# Fitting a helical minibinder to a Synergistales PPC domain

How do you cover a patch of aromatic rings when backbone groups, hydroxyls and charges lie right beside them? Burying the rings is favorable, but any polar group that loses its water needs a new partner. That is the problem this site on a PPC domain-containing protein from Synergistales poses for a 75-residue minibinder.

Target sequence: MRYSLTDELFALRLTEGEELHASIAKACQEYHCDSAVVLGGLGMVRNVTFGWFTGTEYLTEVHDEIFELSALSGDVSYKDDTLYPHLHMVVNRRDHSVLGGHCLRAVVDHNMEVFLKPVHSIQFRREFDGWFAALAPAKR

Starting binder: GRRYDFTGKLTPRELIDLIENGEYDDIVRAARRGDPAAYRDVEQMIAYAMMNGYDPSLLKNPEMKAFYDEWYARQ

This is the structural model for those sequences.
Amino acid sequence: MRYSLTDELFALRLTEGEELHASIAKACQEYHCDSAVVLGGLGMVRNVTFGWFTGTEYLTEVHDEIFELSALSGDVSYKDDTLYPHLHMVVNRRDHSVLGGHCLRAVVDHNMEVFLKPVHSIQFRREFDGWFAALAPAKR
Amino acid sequence: GRRYDFTGKLTPRELIDLIENGEYDDIVRAARRGDPAAYRDVEQMIAYAMMNGYDPSLLKNPEMKAFYDEWYARQ
Repeated sequence: MRYSLTDELFALRLTEGEELHASIAKACQEYHCDSAVVLGGLGMVRNVTFGWFTGTEYLTEVHDEIFELSALSGDVSYKDDTLYPHLHMVVNRRDHSVLGGHCLRAVVDHNMEVFLKPVHSIQFRREFDGWFAALAPAKR
Repeated sequence: GRRYDFTGKLTPRELIDLIENGEYDDIVRAARRGDPAAYRDVEQMIAYAMMNGYDPSLLKNPEMKAFYDEWYARQ
């Protein structure tokens, strides 16, 4: 991964075989950032795991295929003394059909660009609400 | 039935701690041997953990780590 990190912006260029969540967390750890907004991401991705909550069950689906990444959204928060990247994405197949959702794991295929805004005046924490580790943002 | 219904009863952190402590080793071994009910229950544990920000590939418990690696390879 090649990157530049400032108070204004995190610009990440991920390369073949890097794991998306771990790469974001590493950049935040290096800058001592515990709270950030994902501004966006683009590139190519494979081995995407999506999650779905049915109201009573948690489902996962792994896609062993290569996609174009057309949208990435999310945040980075502080949970149980560690960083938690919480990501949703939209991906495209060669025929331009789309799928997307709560991305639990993804591997970079060749190249991906990710941009984040670090946040200093607010800490993004997580609090369990009975089903999810829910965002609990608070002024520092 | 569902022998290990943890949803709504355990936080993800509590579930991970019980997994690491070996409290589910019997059901995980049953799942790895192909028991369909056990397999479904362990899949739910993994999904619950992942959807709440835990990475099952980092688990130290040998039985669950082996299950996760086998499960992931099968996808």

All structures here are computed, and each edit's effect is inferred from the predicted interface rather than measured. Each mutant is built on the best design so far, the baseline, and compared with it. Edits are always in the binder.

## Helix 3 and the strand around target Tyr58

The first mutant is Ala47→Asn/Tyr48→Phe. Both original residues, in helix 3, rest against target Tyr58, and Tyr48 also meets target Phe128. The pair is predicted to improve binding and becomes the baseline. Asn47 hydrogen-bonds to the target's Tyr58 backbone and to Thr60, while Phe48 keeps the aromatic contacts. Satisfying the strand's polar groups plausibly outweighs losing binder Arg13's salt bridge to target Asp80, though neither edit is tested alone.

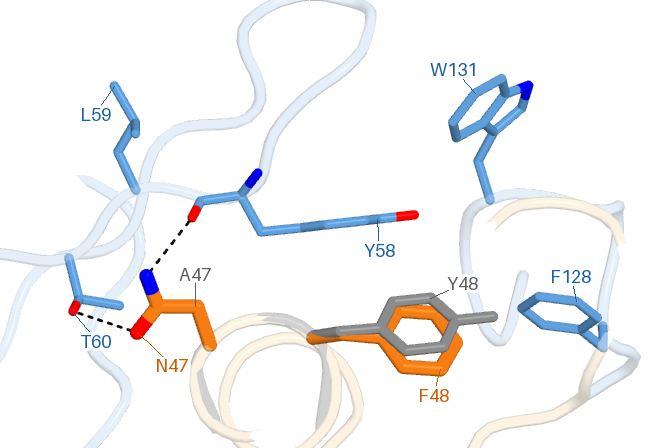
Ala47→Asn/Tyr48→Phe beside target Tyr58, Thr60 and Phe128, with old side chains gray, new ones orange and target residues blue. Here and below, any dashes link polar atoms that lie close in one sampled model; a bond that most other predictions lack is treated as absent in the text.

Asn47→Ala/Met51→Phe changes that strand-bonding amide and a helix 3 methionine lying against target Gly51, Trp52, Phe53, Tyr58 and Leu104. The computed result is a loss relative to the baseline. Phe51 reaches target His102 and Tyr84 but leaves Phe53, and Ala47 merely touches target Tyr58. The missing strand hydrogen bonds are a likely cost.

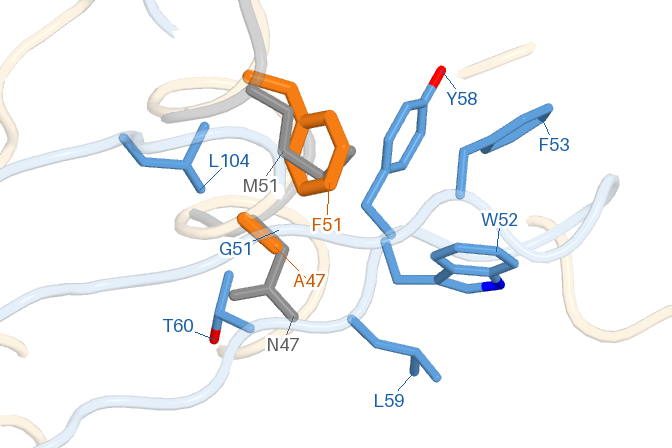
Asn47→Ala/Met51→Phe with target Trp52, Phe53, Tyr58, Thr60 and Leu104.

Glu20→Ser/Arg29→Ala/Asn47→Ala/Tyr54→Phe alters two residues without steady contacts, the same amide, and a helix 4 tyrosine hydrogen-bonded to target Asp80. In the model, this mutant probably binds less strongly. Ala47 again gives up the strand bonds, and Phe54 has no lasting partner, suggesting that small packing gains elsewhere cannot replace these polar contacts.

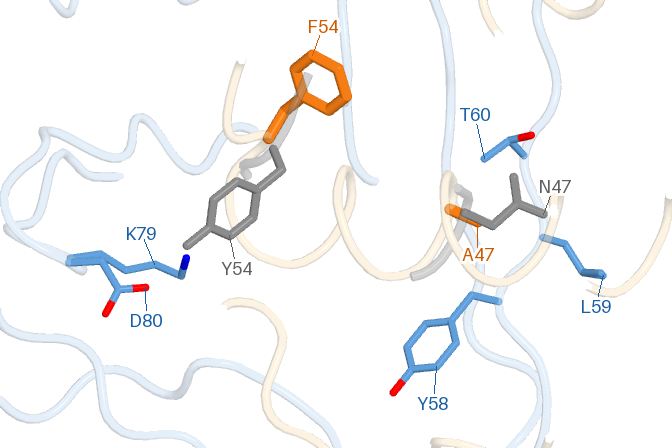
Asn47→Ala/Tyr54→Phe with target Tyr58, Thr60, Lys79 and Asp80.

Next comes Thr7→Ser/Pro12→Ala/Pro36→Lys/Asn47→Leu. Loop residue Thr7 touches target Tyr58 and Trp131, Pro12 in helix 1 touches target Phe128, Pro36 has no steady partner, and Asn47 bonds to the strand. The set is predicted to weaken binding greatly. The binder cannot be placed reliably, so there are no new contacts to explain the loss.

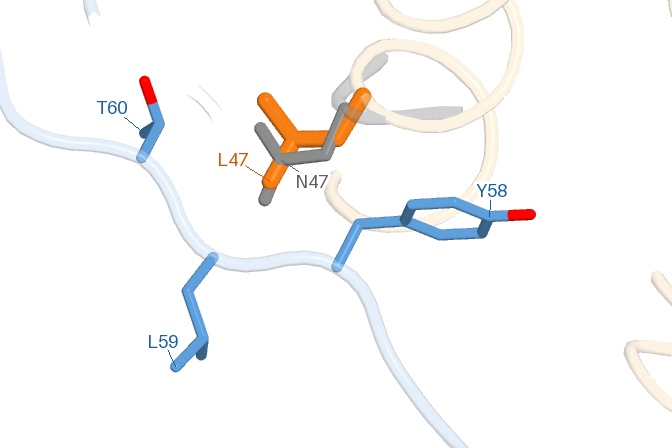
Asn47→Leu with target Tyr58, Leu59 and Thr60.

In Leu10→Val/Pro12→Ile/Met50→Arg/Tyr72→Phe, the original Leu10 grazes target Phe128 and Pro12 rests on it, while Met50 and Tyr72 meet target Thr60 and Val62, respectively. Modelled binding shows a large loss against the baseline. Again no trustworthy arrangement emerges, leaving the cause open.

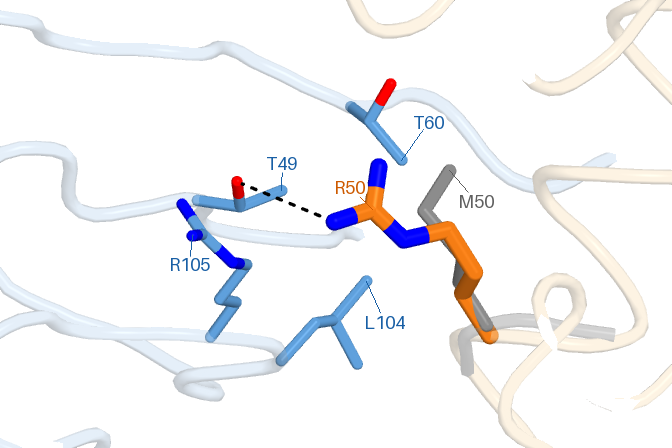
Met50→Arg with target Thr49, Thr60, Leu104 and Arg105.

Asn47→Ile/Tyr54→Leu puts aliphatic side chains in place of those bonding to the target's strand and Asp80. This mutant is expected to bind far less strongly. Ile47 lies along target Tyr58, Leu59 and Thr60, Leu54 only brushes target Lys79, and binder Met51 loses target Phe53. Covering the strand's polar groups without pairing them may be costly.

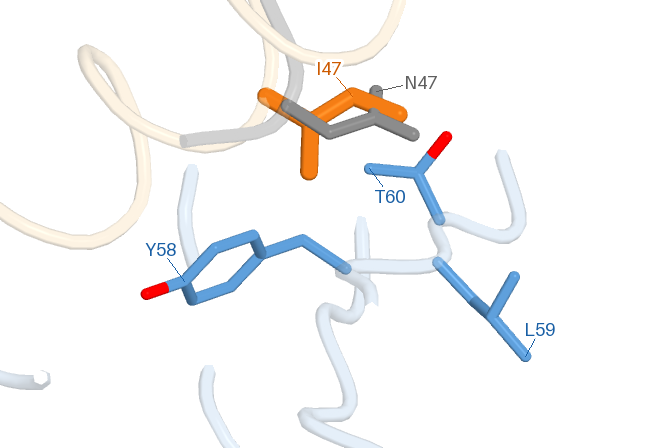
Asn47→Ile with target Tyr58, Leu59 and Thr60.

## The flanks near target Val62, Lys79 and Phe128

Thr7→Ser/Tyr72→Val shortens the loop residue touching target Tyr58 and Trp131 and the helix 5 residue touching target Val62. It has essentially no predicted effect on binding, and the baseline stays. Neither replacement keeps a steady contact, so the original packing seems dispensable.

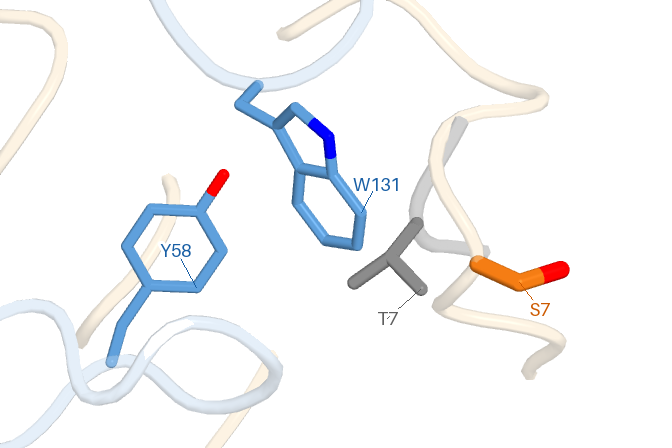
Thr7→Ser with target Tyr58 and Trp131.

Val42→Leu/Tyr54→Asp/Tyr72→Met/Gln75→Arg changes a helix 3 valine with no steady contact, the tyrosine bonded to target Asp80, and two residues resting on target Val62. The computed result is a gain, and all four edits carry forward. Asp54 forms a salt bridge with target Lys79. The terminal Arg75 keeps target Val62 and hydrogen-bonds to Thr60, including its backbone. Leu42 stays off the target and Met72 only skims it, so the new polar pairings are the likeliest explanation, although neither is isolated.

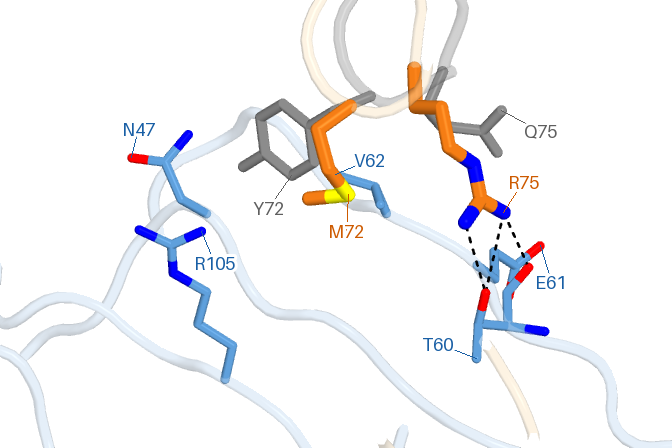
Tyr72→Met/Gln75→Arg with target Thr60, Glu61, Val62 and Arg105.

Thr11→Met/Asp54→Gln edits a loop residue on target Phe128 and the partner of target Lys79. By the prediction, this mutant probably binds much less strongly. Met11 still meets Phe128, but neutral Gln54 only grazes target Lys79 and Asp80. Losing the charge pair likely contributes, perhaps along with the packing lost by binder Met50 and Asn52.

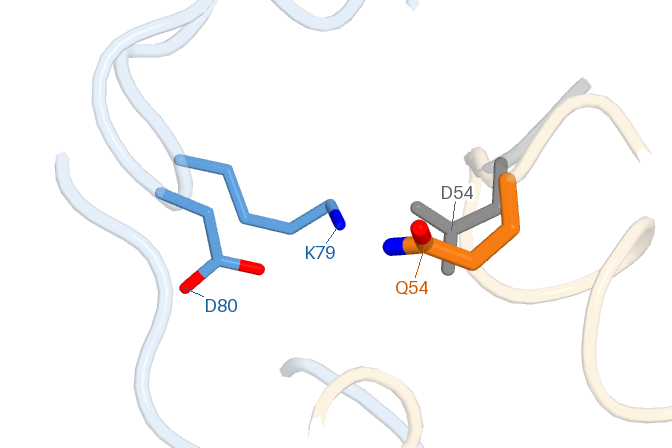
Asp54→Gln with target Lys79 and Asp80.

Ile16→Tyr/Asp55→Leu changes residues in helices 1 and 4, neither in steady contact with the target. It is predicted to improve binding greatly and becomes the baseline. Tyr16 now lies against target Phe128, which binder Thr11 and Pro12 leave, and Pro12 settles among target Phe53, Tyr58 and Trp131. Helix 1 thus seems to cover the aromatic patch more fully. Leu55 makes no steady contact, but an indirect contribution remains possible.

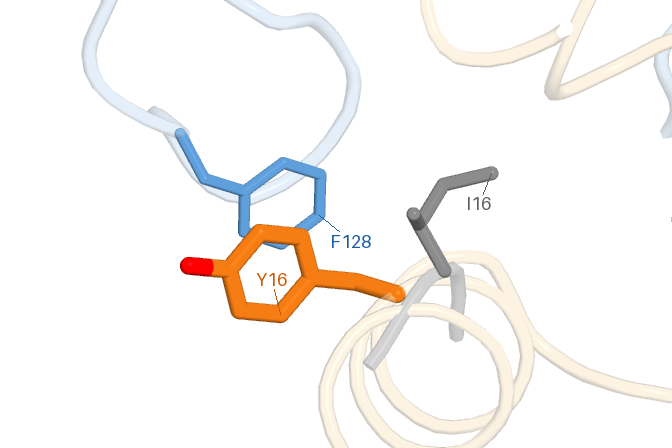
Ile16→Tyr beside target Phe128, with the old binder laid onto the new pose.

Gln44→Asn/Arg75→Val involves two partners of the target strand: Gln44 in helix 3 touches target Glu57 and bonds to the Tyr58 backbone, while Arg75 holds target Thr60 and Val62. Modelled binding falls far below the baseline. The shorter Asn44 keeps its backbone bond but loses Glu57, and Val75 retains only Val62. Reduced reach and lost hydrogen bonding could both matter.

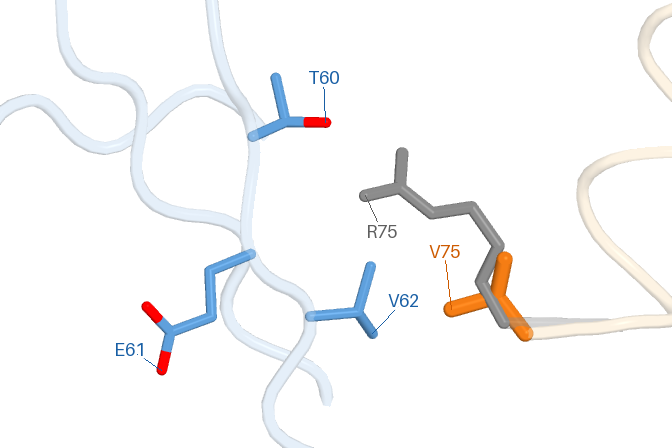
Arg75→Val with target Thr60, Glu61 and Val62.

## The end of helix 3 and target Phe132 and Ala133

In Phe48→Ala/Asn52→Ile, the original ring spans target Tyr58 and Phe128, while Asn52 sits against target Phe132 and Ala133 and bonds to the latter's backbone. This mutant is expected to bind far less strongly. Ala48 cannot reach Phe128, and Ile52 keeps only Phe132. A packing gap and an unpaired backbone group are both plausible causes.

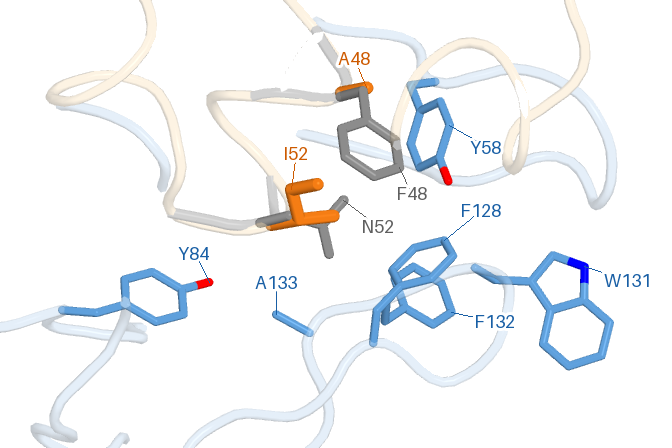
Phe48→Ala/Asn52→Ile with target Tyr58, Phe128, Phe132 and Ala133.

Asn52→Leu/Gly53→Glu replaces that backbone-bonding amide and the adjacent loop glycine, which lightly touches target Lys79 and Tyr84. It sharply weakens predicted binding. Leu52 contacts target Tyr58, Phe128, Phe132 and Ala133, and Glu53 meets target His86 and Tyr84, bonding to the latter through its own backbone. The broader contact apparently cannot offset the lost Ala133 bond, or the cost of replacing a flexible glycine with a charged residue.

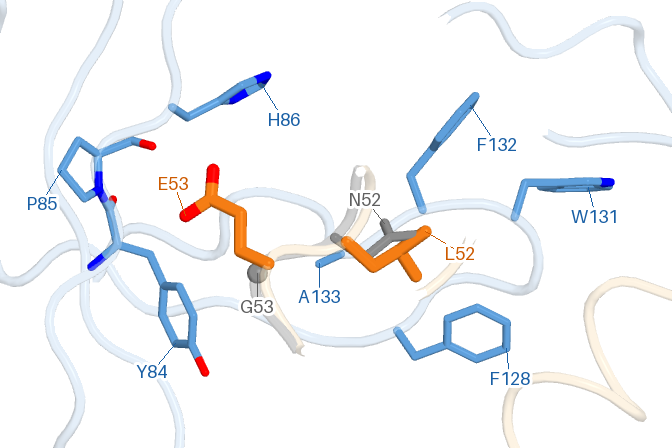
Asn52→Leu/Gly53→Glu with target Tyr84, His86, Phe128, Phe132 and Ala133.

## Along the target from Glu57 to Val62

Tyr16→Phe/Gln44→Phe changes the ring on target Phe128 and the amide engaging target Glu57 and the Tyr58 backbone. The computed result is a large loss relative to the baseline. Both phenylalanines preserve the packing, but Phe44 cannot make the backbone hydrogen bond, which is the most visible suspect.

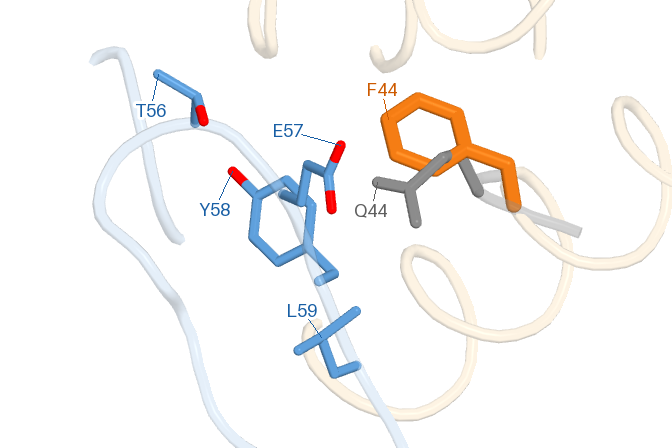
Gln44→Phe with target Thr56, Glu57, Tyr58 and Leu59.

Asp54→Leu/Arg75→Gln neutralizes the partners of target Lys79 and Thr60. In the model, this mutant probably binds less strongly. Leu54 touches Lys79 without a salt bridge, and Gln75 only skims target Val62. This supports the idea that these polar pairings help, without separating them.

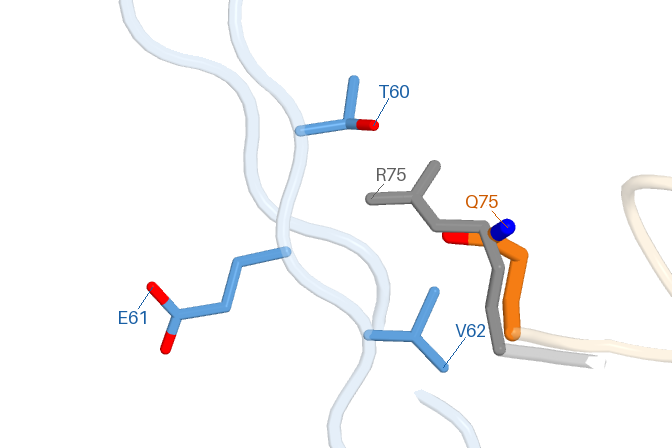
Arg75→Gln with target Thr60, Glu61 and Val62.

Tyr16→Phe/Arg75→Lys makes conservative swaps opposite target Phe128 and Thr60. It is predicted to weaken binding. Phe16 stays on Phe128, and Lys75 still touches target Val62 and bonds to Thr60, but no longer to its backbone. Arginine's branched set of donors may matter beyond its charge, though the missing Tyr16 hydroxyl could also contribute.

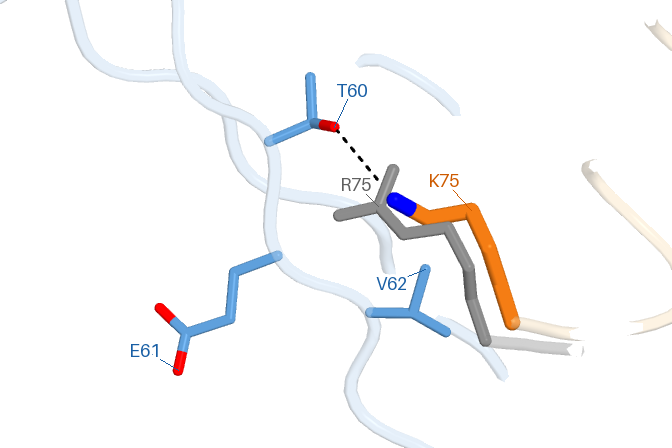
Arg75→Lys with target Thr60, Glu61 and Val62.

## The aromatic patch of target Tyr58, Phe128 and Trp131

Pro12→Ser/Phe48→Arg edits the proline nestled among target Phe53, Tyr58 and Trp131 and the ring spanning target Tyr58 and Phe128. Modelled binding shows a large loss against the baseline. Ser12 gains a hydrogen bond to Tyr58 but leaves Phe53, and Arg48 leaves Phe128. Polar side chains probably cover these rings poorly.

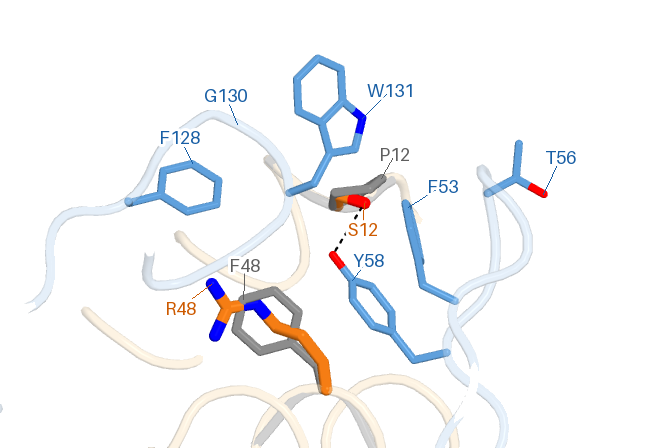
Pro12→Ser/Phe48→Arg with target Phe53, Tyr58, Phe128 and Trp131.

Phe48→Arg/Asp54→Glu replaces the same ring and lengthens the acid paired with target Lys79. This mutant is expected to bind far less strongly. Yet Arg48 touches target Tyr58 and Phe128, and Glu54 keeps the salt bridge, so the contacts do not explain the result. One possibility is the cost of partly burying arginine's charge.

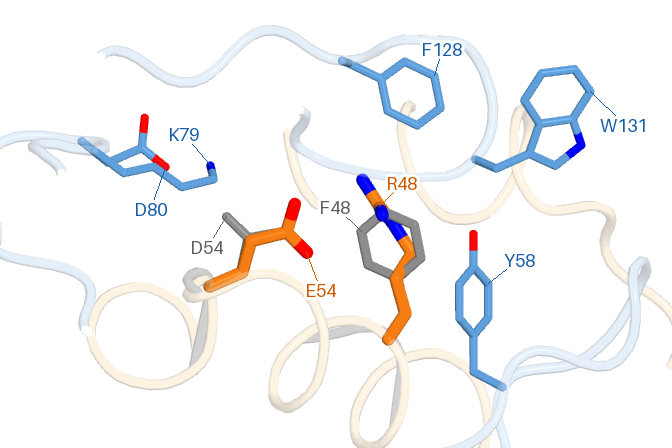
Phe48→Arg/Asp54→Glu with target Tyr58, Lys79, Asp80 and Phe128.

Phe48→Trp/Gly53→Trp enlarges the ring on target Tyr58 and Phe128 and the glycine near target Lys79 and Tyr84. It greatly weakens predicted binding. Trp48 keeps its partners, and Trp53 reaches target His21, Tyr84 and Pro85 and bonds to the Leu83 backbone, while binder Met50 loses target Leu104. The contacts give no clear cause, though the bulk may strain the loop or disturb how helix 3 sits.

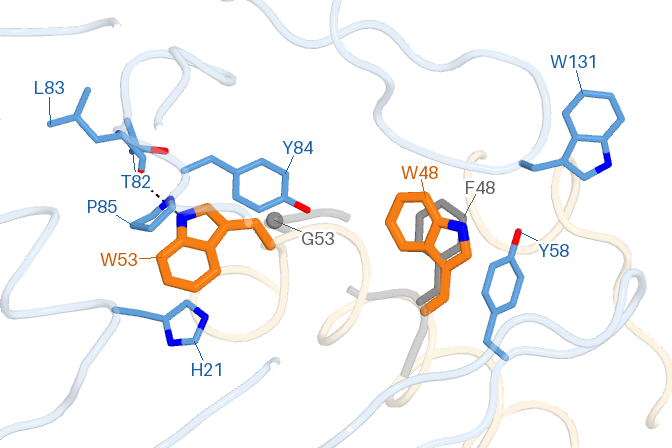
Phe48→Trp/Gly53→Trp with target His21, Tyr58, Leu83, Tyr84 and Pro85.

## The whole interface

The best design combines Ala47→Asn/Tyr48→Phe, Val42→Leu/Tyr54→Asp/Tyr72→Met/Gln75→Arg and Ile16→Tyr/Asp55→Leu. It is predicted to bind far better than the start, with a confidently modelled interface.

Final binder: GRRYDFTGKLTPRELYDLIENGEYDDIVRAARRGDPAAYRDLEQMINFAMMNGDLPSLLKNPEMKAFYDEWMARR

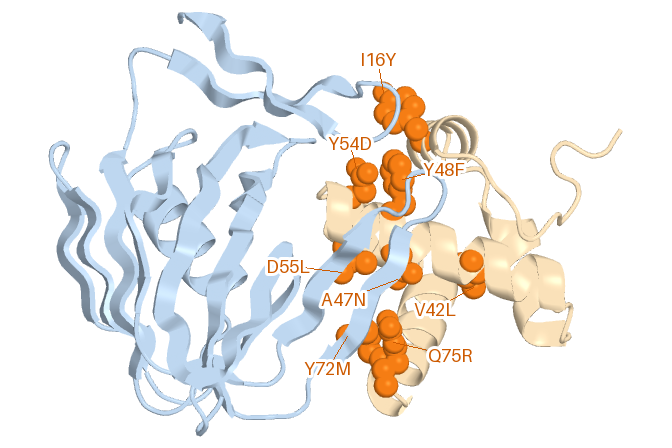
The whole final complex, with the target pale blue, the binder pale orange and side chains that differ from the start as orange spheres.

Because every mutant combines edits, preferences at single positions are inferences. The predictions favor a largely nonpolar center: binder Pro12 against target Phe53, Tyr58 and Trp131, Tyr16 on target Phe128, Phe48 between target Tyr58 and Phe128, and a flexible Met51 against target Trp52, Phe53 and Leu104.

Around that center, they favor polar side chains with specific partners. These are amides at binder positions 44 and 47 for the target's Tyr58 backbone, asparagine at 52 for its Ala133 backbone, aspartate at 54 for its Lys79, and arginine at 75 for its Thr60. Binder positions 7 and 72 look more tolerant. The predictions disfavor trading those polar partners for hydrocarbon, putting a small, charged or oversized residue at binder position 48, and replacing binder Gly53 with something bulky or charged, even when doing so adds contacts.